This case concerns the DUF177 domain-containing protein from Rubrivirga, possibly shown here as a single domain, and a nanobody (VHH) of 118 residues built to bind it. Residue numbers simply count along each chain as shown.

Target sequence: MFRVRIAPLPDGLHQETHHPSAEDLGLDPEVFSGIEVDLRLDVAERRVLAAYTARATARLECDRTLEMYDEPVEADHAVLFSADAQPDGDDPDDDLLPLDADALAIDLTAPVHDTLLLALPLRRVSPAARAAEIPTTFGEPDDDDDSPADHRWAALRGLRPDGDPDSSD
Starting binder sequence: QVQLVESGGGLVRPGGSLRLSCAASGSISSIVSMGWYRQAPGKQRELVARIILGNYKDYADSVKGRFTISRDNAKNAVYLQMNSLKPEDTAVYYCNAEPASPSAGDYWGQGTQVTVSS

Predicted complex (target, then binder):
């Protein structure tokens, strides 16, 4: 659960930084770590607007090398908690949530969970694999290194079978 | 980067009406609210009206029932219909857009003068 207290807050703008665990958000701790939520609350009697940036480190498997790597992820989102929200309307709005008149806190678990899941890249290519894909100009055969033939670095010192993760980090 | 362009200000007699327009361009998908603030000479800038998350409308008490904010999603624009104008409504009206990022500053238009006078 990631709940943010609102009871002591006067009306107006408030800035808070929170560090929920992956477990607090119902996220896989093998994937998400170092979670930080920079939160701006706009508090009024009948509503609270919560705008935030969620940041984390995601441990992902590279689509090309199958090695594990760490990727910083971040995304912005906002939700409105309102006393006027209808919880069972015909067209539910994920960004509009009910606010009880005596609420002491707001629950940001689901919004932040979804924000971080949606921040994961669709194409997962490690920094090492991205650097190997930076093209050298093919029209310059004596240009720099021997990149066009580099997969032949299956020479003794650099050859790694599939499934052998990069240990550099 | 969001740019806001306002129009529609002017001089009007008490009881009259004006319609302000604000068109947004640039990275508008990150905007969580749009609306108007106003500033009269010697006074602090104050909220007039805004639309939050495209749906929720927030009005200053002094304009409730007289002003109506609306949005045209196809044009990325918001409008302020101002009816039953009073001399106290005289101010420079600024379009404002609030980004989702808590560390980013708000975006502001150049302002448009509204003068209510006999």
């Amino acid at each position: 659960m990631f709940r943010v207290r609102i009871a002591p807050l006067p009306d107006g703008l408030h800035q808070e930084t929170h560090h929920p665990s992956a477990e607090d958000l119902g996220l896989d701790p093998e994937v998400f770590s170092g979670i930080e939520v920079d939160l701006r609350l706009d508090v009024a009697e009948r509503r609270v607007l919560a705008a935030y940036t969620a940041r984390a480190t995601a441990r992902l498997e590279c689509d090309r090398t199958l090695e594990m790597y760490d990727e910083p992820v971040e995304a912005d989102h906002a939700v409105l908690f309102s006393a006027d929200a209808q919880p069972d309307g015909d067209d539910p709005d994920d960004d509009l949530l009910p606010l009880d008149a005596d609420a002491l806190a707001i629950d940001l678990t689901a919004p932040v969970h979804d924000t971080l899941l949606l921040a994961l890249p669709l194409r997962r290519v490690s920094p090492a694999a991205r650097a190997a894909e930076i093209p050298t100009t093919f029209g310059e055969p004596d240009d720099d290194d021997d990149s066009p033939a580099d997969h032949r670095w299956a020479a003794l010192r650099g050859l790694r079978p599939d499934g052998d993760p990069d240990s550099s980090d | 980067q969001v740019q806001l362009v306002e129009s529609g200000g002017g001089l009007v007699r008490p009881g009259g009406s004006l319609r302000l327009s604000c068109a947004a361009s640039g990275s508008i998908s990150s905007i969580v609210s749009m609306g108007w603030y106003r500033q009269a000479p010697g006074k602090q800038r104050e909220l007039v009206a805004r639309i939050i998350l495209g749906n929720y409308k927030d009005y200053a008490d002094s304009v409730k029932g007289r002003f109506t904010i609306s949005r045209d999603n196809a044009k990325n624009a918001v409008y302020l219909q101002m009816n039953s104008l009073k001399p106290e409504d005289t101010a420079v009206y600024y379009c404002n857009a609030e980004p989702a990022s808590p560390s980013a500053g708000d975006y502001w238009g150049q302002g448009t003068q509204v003068t209510v006078s006999s």

Every structure and every change in binding described here is the output of a computational model; none has been measured.

## First variant: D58M

The substitution D58M replaces an acidic residue in the binder's CDR2 with a neutral, flexible one. What is assessed is predicted binding to the target, and the variant is expected to bind less strongly than the best design so far, which is still the starting design. Before the change, the binder's D58 forms a salt bridge with the target's R47. Afterwards the model finds no reliable placement for M58. The likely reason is charge: methionine cannot pair ionically with an arginine. D58 is kept.

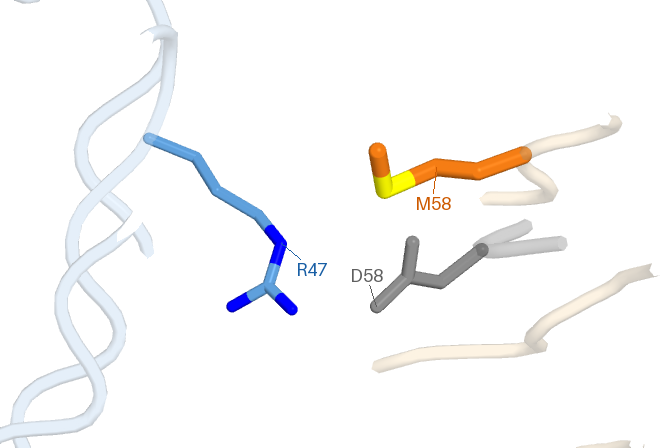
Close-up of D58M near target residue R47, with the old side chain in gray, the new one in orange and the target in blue. Each close-up shows one of several predicted models, with close polar atoms joined by dashes; a bond that most other predictions lack is treated as absent in the text.

## Second variant: S101R

The substitution S101R puts a long, positively charged side chain in the binder's CDR3 where there was a small polar one. Mutation S101R, predicted binding call: greatly improved relative to the best design so far. S101 makes only fleeting contact with the target's R40, T53 and D76. R101 forms salt bridges with the target's E74 and D76, rests against D76, and gains a hydrogen bond from its own backbone to R40. There are costs: R101 lies close to the target's R55, which carries the same charge, and the binder's N55 loses its hydrogen bond to D93. The gain probably comes from placing a positive charge beside two acidic residues. R101 is carried forward.

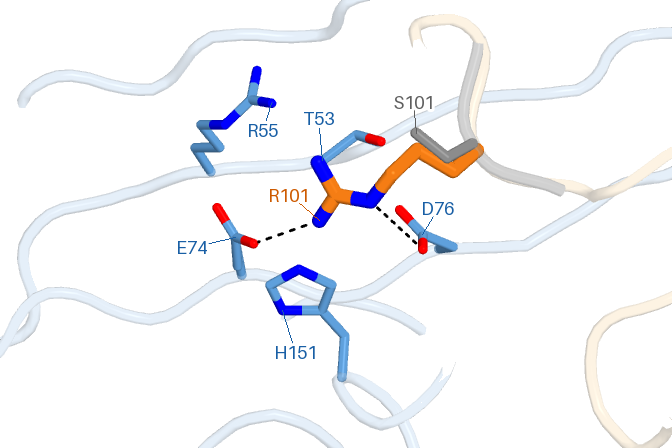
Close-up of S101R near target residues T53, R55, E74 and D76.

## Third variant: R101W

The substitution R101W exchanges the arginine just gained in CDR3 for a large, uncharged aromatic residue. Its predicted effect on binding is listed as strongly unfavorable. R101 had salt bridges to the target's E74 and D76 and a backbone hydrogen bond to R40; for W101 the model offers no dependable position. Tryptophan has the bulk to fill space but no charge to answer E74 and D76, which probably explains the loss. R101 stays.

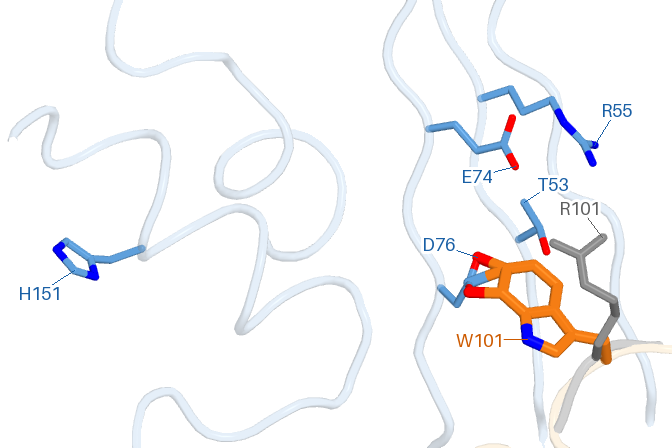
Close-up of R101W near target residues R55, E74 and D76.

## Fourth variant: G54A, E98Q, A100I

Three substitutions arrive together: G54A in CDR2, and E98Q and A100I in CDR3. In the modelled complex, this variant binds more favorably than the best design so far. A54 has only passing contact with the target's D93, where G54 had no lasting contact at all. Q98 gives up the salt bridge that E98 made with R40 but still rests against that residue. The clearest gain is at position 100, where alanine had only loose contacts and I100 now packs against D76, H77 and A78. Elsewhere, the binder's L53 exchanges A78 for L49, and P102 loses its packing on L39 and R40. The larger greasy side chain at 100 may account for much of the improvement, but the three changes were not separated. All three are carried forward.

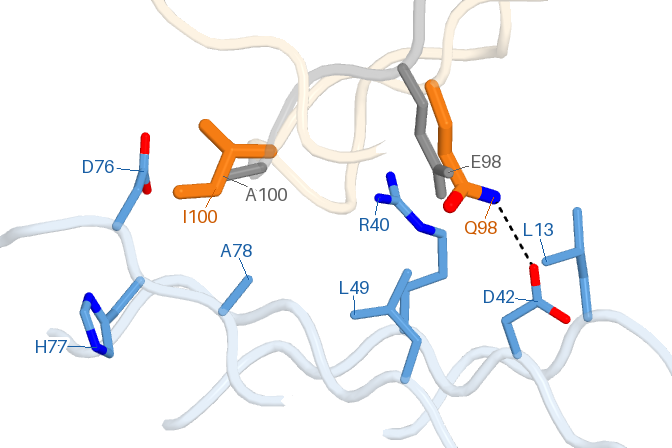
Close-up of E98Q and A100I near target residues R40, D42, D76, H77 and A78.

## Fifth variant: Q98D, I100V

This variant pairs two CDR3 substitutions, Q98D and I100V. If they are introduced, the predicted verdict for binding is impairment. D98 only grazes the target's R40, which Q98 packed against. V100 keeps D76 and H77 but loses A78. Nearby, two backbone hydrogen bonds disappear, from R101 to R40 and from P102 to Q15, while P102 gains packing on R40. Both new side chains are shorter than the old ones, a plausible reason for the thinner contact, though the pair cannot be divided into separate effects. Q98 and I100 remain.

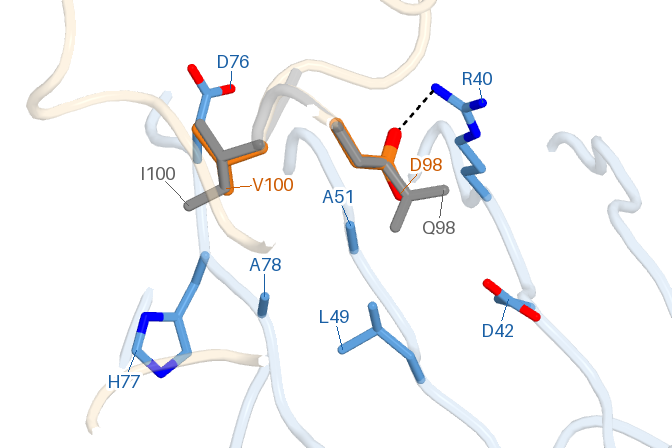
Close-up of Q98D and I100V near target residues R40, D76, H77 and A78.

## Sixth variant: I100A, P102A

I100A and P102A trim two CDR3 side chains to alanine. For this pair, predicted binding to the target is lower. A100 loses the packing on D76, H77 and A78 and is left with loose contacts. A102 fares better: it keeps its backbone hydrogen bond to Q15, adds one to T53, and still packs on D38 and Y52, now with L39 as well. The modelled pose also shifts, so contacts are not compared in quite the same arrangement. The loss of greasy surface at position 100 is one likely contributor, but the test does not isolate it. Both original residues stay.

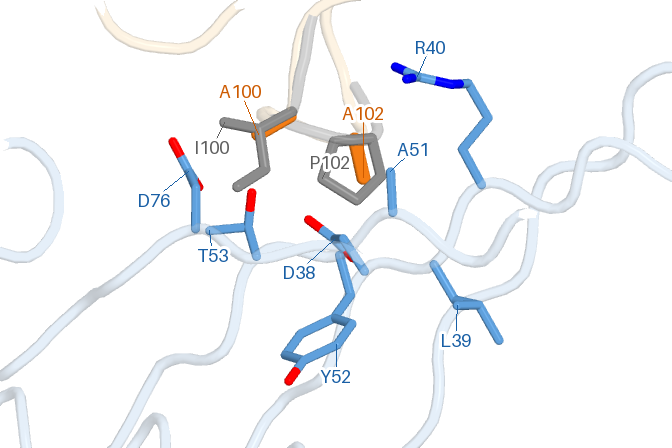
Close-up of I100A and P102A, with the old binder laid onto the new pose, near target residues D38, R40, Y52 and D76.

## Seventh variant: Y56N, I100N, P102Y

Three substitutions are combined: Y56N in CDR2, with I100N and P102Y in CDR3. Assessed for binding to the target, the variant is predicted to bind much less strongly than the best design so far. Y56 had packed on the target's R47, L80 and S82, with a hydrogen bond to S82; I100 had packed on D76, H77 and A78; P102 had packed on D38 and Y52, with a backbone hydrogen bond to Q15. None of the three replacements receives a trustworthy position. Two of them put polar asparagine where a larger, more hydrophobic side chain had been, which may be part of the problem, but no single change can be blamed. None is kept.

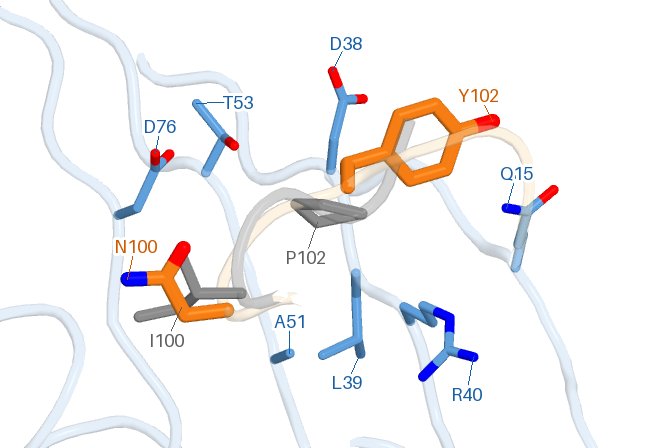
Close-up of I100N and P102Y near target residues Q15, D38, R40 and D76.

## Eighth variant: N55Y, Q98N

N55Y enlarges a CDR2 residue, while Q98N shortens one in CDR3. Mutations N55Y and Q98N, predicted binding call: severely weakened relative to the best design so far. N55 had only slight contact with the target's D93, and Y55 finds no lasting partner. N98 loses most of the hold that Q98 had on R40, perhaps because its side chain is shorter. The binder's V32 gains packing on L49. These modest contact changes do not fully explain so large a drop, and the two substitutions were not tested apart. The best design so far is unchanged.

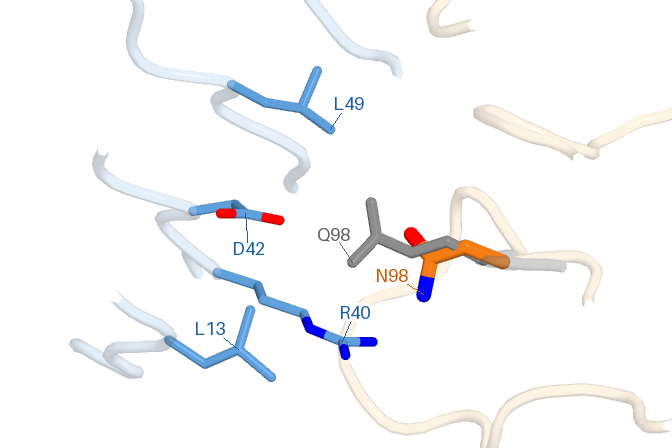
Close-up of Q98N near target residues L13, R40, D42 and L49.

## Ninth variant: D58E

The substitution D58E lengthens the acidic side chain in CDR2 while preserving its charge. Its predicted effect on binding is listed as null: about the same as the best design so far. E58 keeps the salt bridge with the target's R47. Beside the earlier D58M result, this suggests that the negative charge matters more here than the exact length of the side chain. With no gain to bank, D58 is retained.

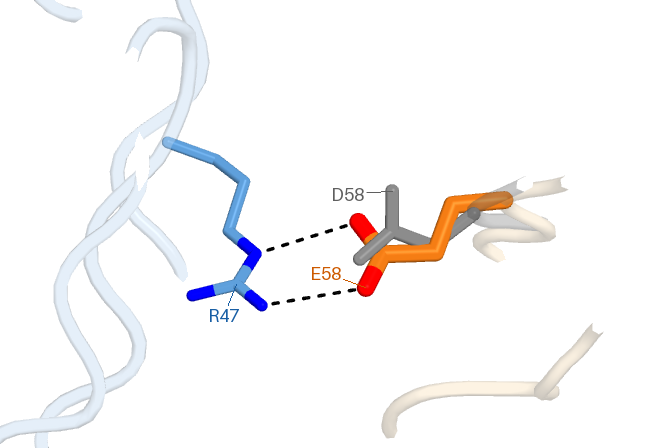
Close-up of D58E near target residue R47.

## Tenth variant: P102L

P102L, tested alone, swaps a rigid CDR3 residue for a flexible hydrophobic one. In the modelled complex, the variant binds less favorably than the best design so far. L102 packs on more of the target, touching R40 and A51 as well as D38 and Y52, but the backbone hydrogen bond to Q15 is gone. The pose shifts, and R101 loses its backbone hydrogen bond to R40. I100 no longer reaches A78, L53 trades L49 for A78, and V32 picks up L49. The extra side-chain contact probably does not repay the disturbance around it. P102 stays.

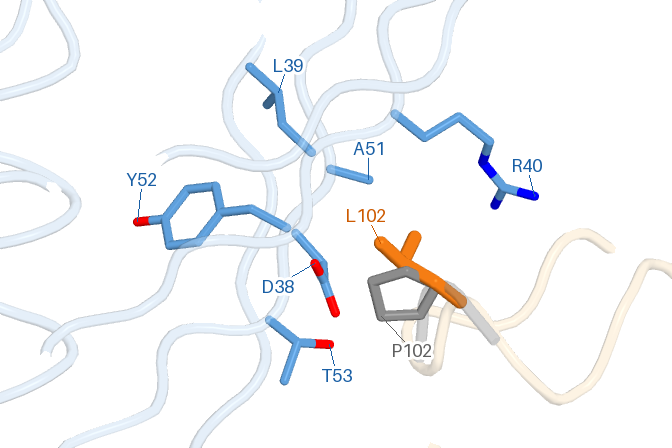
Close-up of P102L, with the old binder laid onto the new pose, near target residues D38, R40, A51 and Y52.

## Eleventh variant: V32F

V32F replaces a compact CDR1 side chain with a bulky aromatic one. If it is introduced, the predicted verdict for binding is severe impairment. F32 keeps V32's packing on the target's A78 and adds L49. Its neighbours pay for this: L53 loses L49, Q98 loses R40 and I100 loses A78. The likeliest reading is that the larger ring crowds a spot suited to a small side chain. V32 is retained.

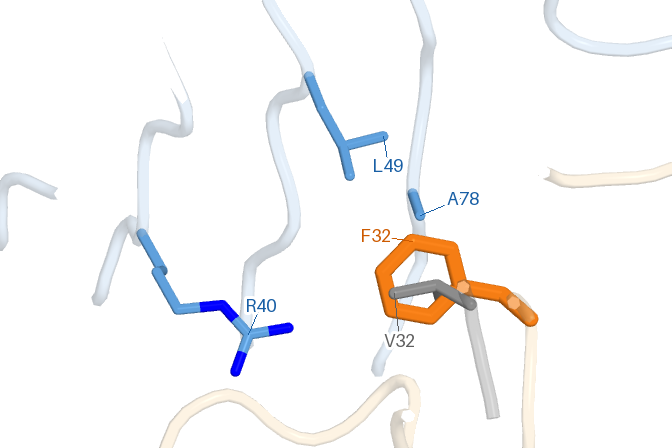
Close-up of V32F near target residues R40, L49 and A78.

## Twelfth variant: R50L, P99L

R50L in CDR2 and P99L in CDR3 both introduce leucine. For this pair, predicted binding to the target is higher. R50 had a salt bridge with the target's D42 but also sat near R47, which has the same charge; L50 only brushes R47. L99 keeps the backbone hydrogen bond that P99 made to R40. Around them, I52 gains packing on R47, P102 gains packing on R40, and Q98 exchanges its packing on R40 for a hydrogen bond. Relief from the repulsion between R50 and R47 may outweigh the lost salt bridge, but the separate effects are unknown. Both substitutions are carried forward.

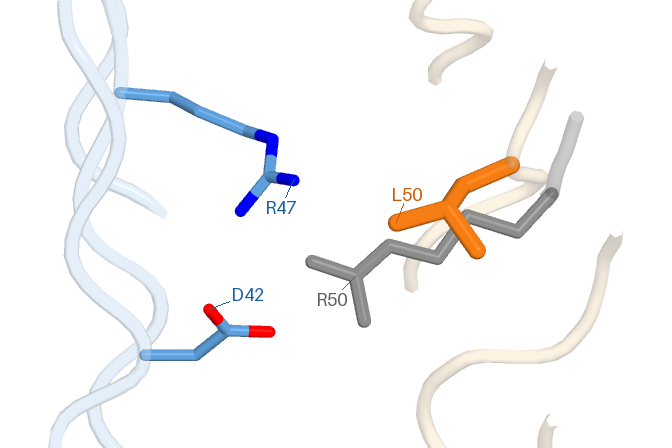
Close-up of R50L near target residues D42 and R47.

## Thirteenth variant: I52Y, Y56W, G105D

This variant combines I52Y and Y56W in CDR2 with G105D in CDR3. Assessed for binding to the target, it is predicted to bind much less strongly than the best design so far. Y52 hydrogen-bonds to R47 and still packs on L49 and L80. W56 gains R47 and keeps L80, S82 and L96, but loses the hydrogen bond to S82. D105 loses the backbone hydrogen bond that G105 made to R40, and L53 loses L49, V79 and L80. Added bulk in CDR2 may be displacing L53, though the three changes cannot be told apart. None is kept.

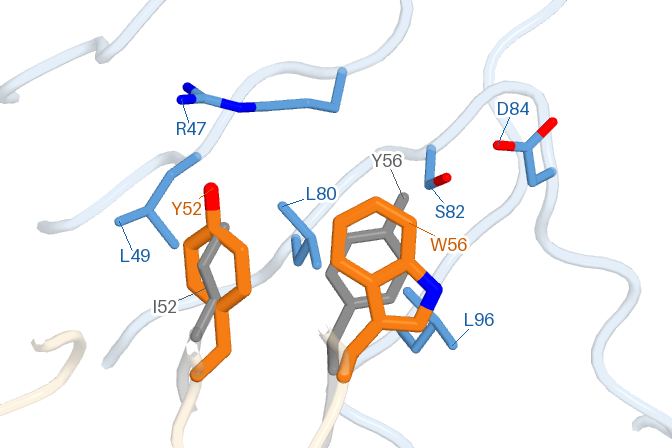
Close-up of I52Y and Y56W near target residues R47, L49, L80, S82 and L96.

## Fourteenth variant: V32W, Y56I

V32W enlarges the CDR1 residue, and Y56I removes an aromatic ring from CDR2. Mutations V32W and Y56I, predicted binding call: severely weakened relative to the best design so far. V32 had packed on the target's A78; Y56 had packed on L80, S82 and L96 and hydrogen-bonded to S82. The model places neither new side chain with confidence. Isoleucine has no polar group to replace the hydrogen bond to S82, a probable part of the loss, but the two effects are not separated. V32 and Y56 stay.

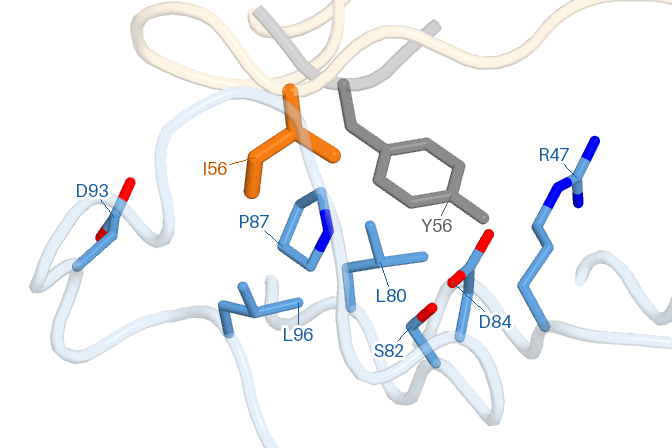
Close-up of Y56I near target residues L80, S82 and L96.

## Fifteenth variant: Q98L

Q98L, on its own, trades a polar CDR3 side chain for a hydrophobic one of similar size. Its predicted effect on binding is listed as null: about the same as the best design so far. Q98 had hydrogen bonds to the target's R40 and D42 and packed on D42. L98 gives up both hydrogen bonds but packs on L13, R40 and D42. The added greasy contact with L13 may roughly offset the lost polar ones. Q98 is retained.

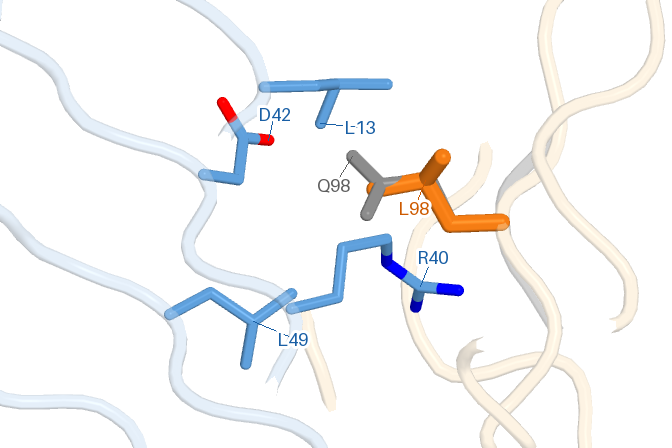
Close-up of Q98L near target residues L13, R40 and D42.

## Sixteenth variant: L53V

L53V shortens a hydrophobic side chain in CDR2. In the modelled complex, the variant binds less favorably than the best design so far. L53 packs on the target's L49, A78, V79, L80 and D95; V53 holds on to L80 alone. The loss fits the smaller size of valine, which leaves less surface to bury. L53 stays.

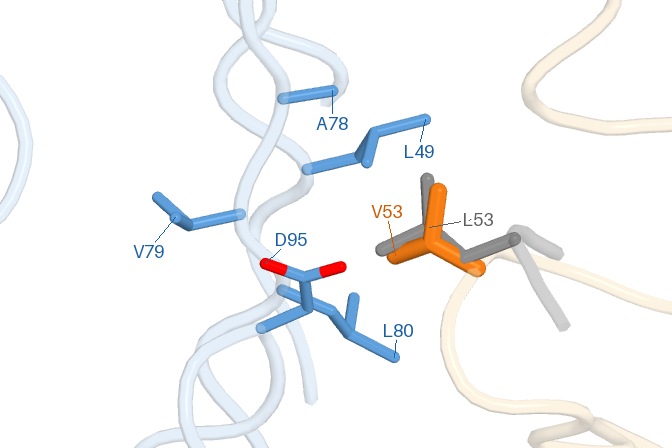
Close-up of L53V near target residues L49, A78, V79, L80 and D95.

## Seventeenth variant: Q98F

Q98F puts an aromatic ring at the same CDR3 position. If it is introduced, the predicted verdict for binding is impairment. F98 packs on the target's L13, R40, D42 and L49, more partners than Q98 had, but without its hydrogen bonds to R40 and D42. The pose shifts, and P102 loses its backbone hydrogen bond to Q15 and its packing on D38 and Y52, while I100 gains A51. Since leucine was tolerated here, the bulk of the ring is a likelier culprit than the loss of polarity. Q98 is kept.

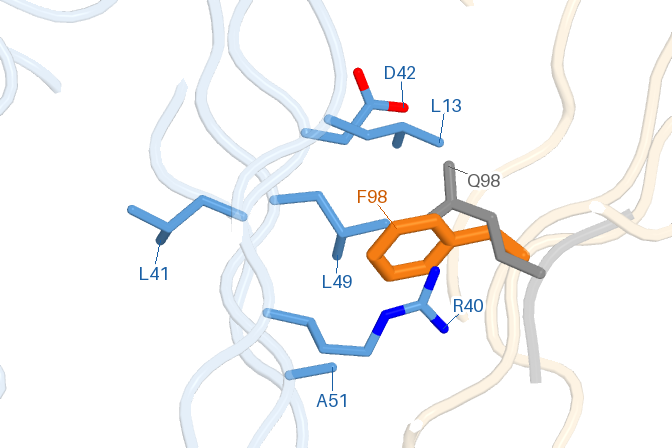
Close-up of Q98F near target residues L13, R40, D42 and L49.

## What this target wants from a binder

The best design overall is the one reached with R50L and P99L. It carries R50L, G54A, E98Q, P99L, A100I and S101R, and is predicted to bind far better than the starting design.

Final binder sequence: QVQLVESGGGLVRPGGSLRLSCAASGSISSIVSMGWYRQAPGKQRELVALIILANYKDYADSVKGRFTISRDNAKNAVYLQMNSLKPEDTAVYYCNAQLIRPSAGDYWGQGTQVTVSS

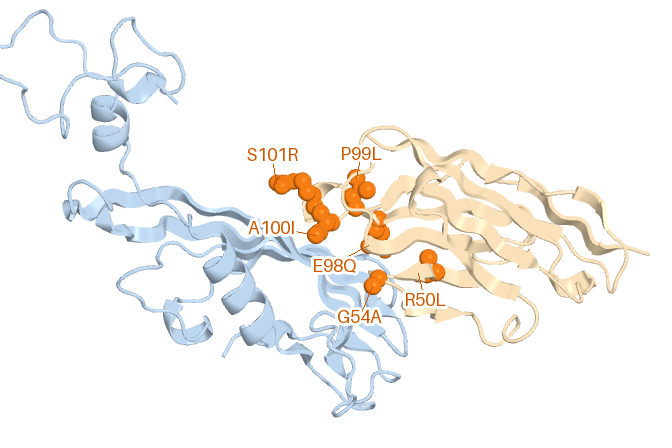
The whole final complex, with the target in pale blue, the binder in pale orange, and the side chains that differ from the start as orange spheres.

The predictions favor matching charge at two places. Position 101 wants a positive side chain to meet the target's E74 and D76: arginine gives a large gain over serine when tested alone, and tryptophan forfeits it. Position 58 wants a negative one to meet R47: aspartate and glutamate serve about equally well, and methionine does not.

Between these lies a hydrophobic patch that rewards a close fit. Position 53 favors leucine, whose reach across L49, A78, V79 and L80 is lost with valine. Position 32 favors compact valine; phenylalanine alone is strongly unfavorable, and tryptophan fails in combination. Position 100 appears to favor isoleucine over alanine, valine or asparagine, though always in tests with other changes. Tyrosine at 56, which packs on L80 and hydrogen-bonds to S82, looks worth keeping, since every variant that replaces it does much worse, but again never alone.

In the rest of CDR3, position 98 accepts glutamine or leucine, while phenylalanine is worse; the shorter aspartate and asparagine appear only in losing pairs. Proline at 102 is best left alone: leucine there is worse by itself, and alanine and tyrosine occur only in weaker combinations. Glycine at 105 supplies a backbone hydrogen bond to R40 that vanishes in the one variant that changes it. Leucine at 50 and 99 is favored as a pair, with the credit undivided, and the contribution of alanine at 54 is likewise unresolved.

What to avoid, on these predictions, is uncharged side chains at 58 and 101, and extra bulk at 32 or 98. More contacts at one position do not guarantee better binding: F32, L102 and F98 each touch more of the target than the residue they replace, yet each is predicted to weaken the complex as neighbouring contacts give way.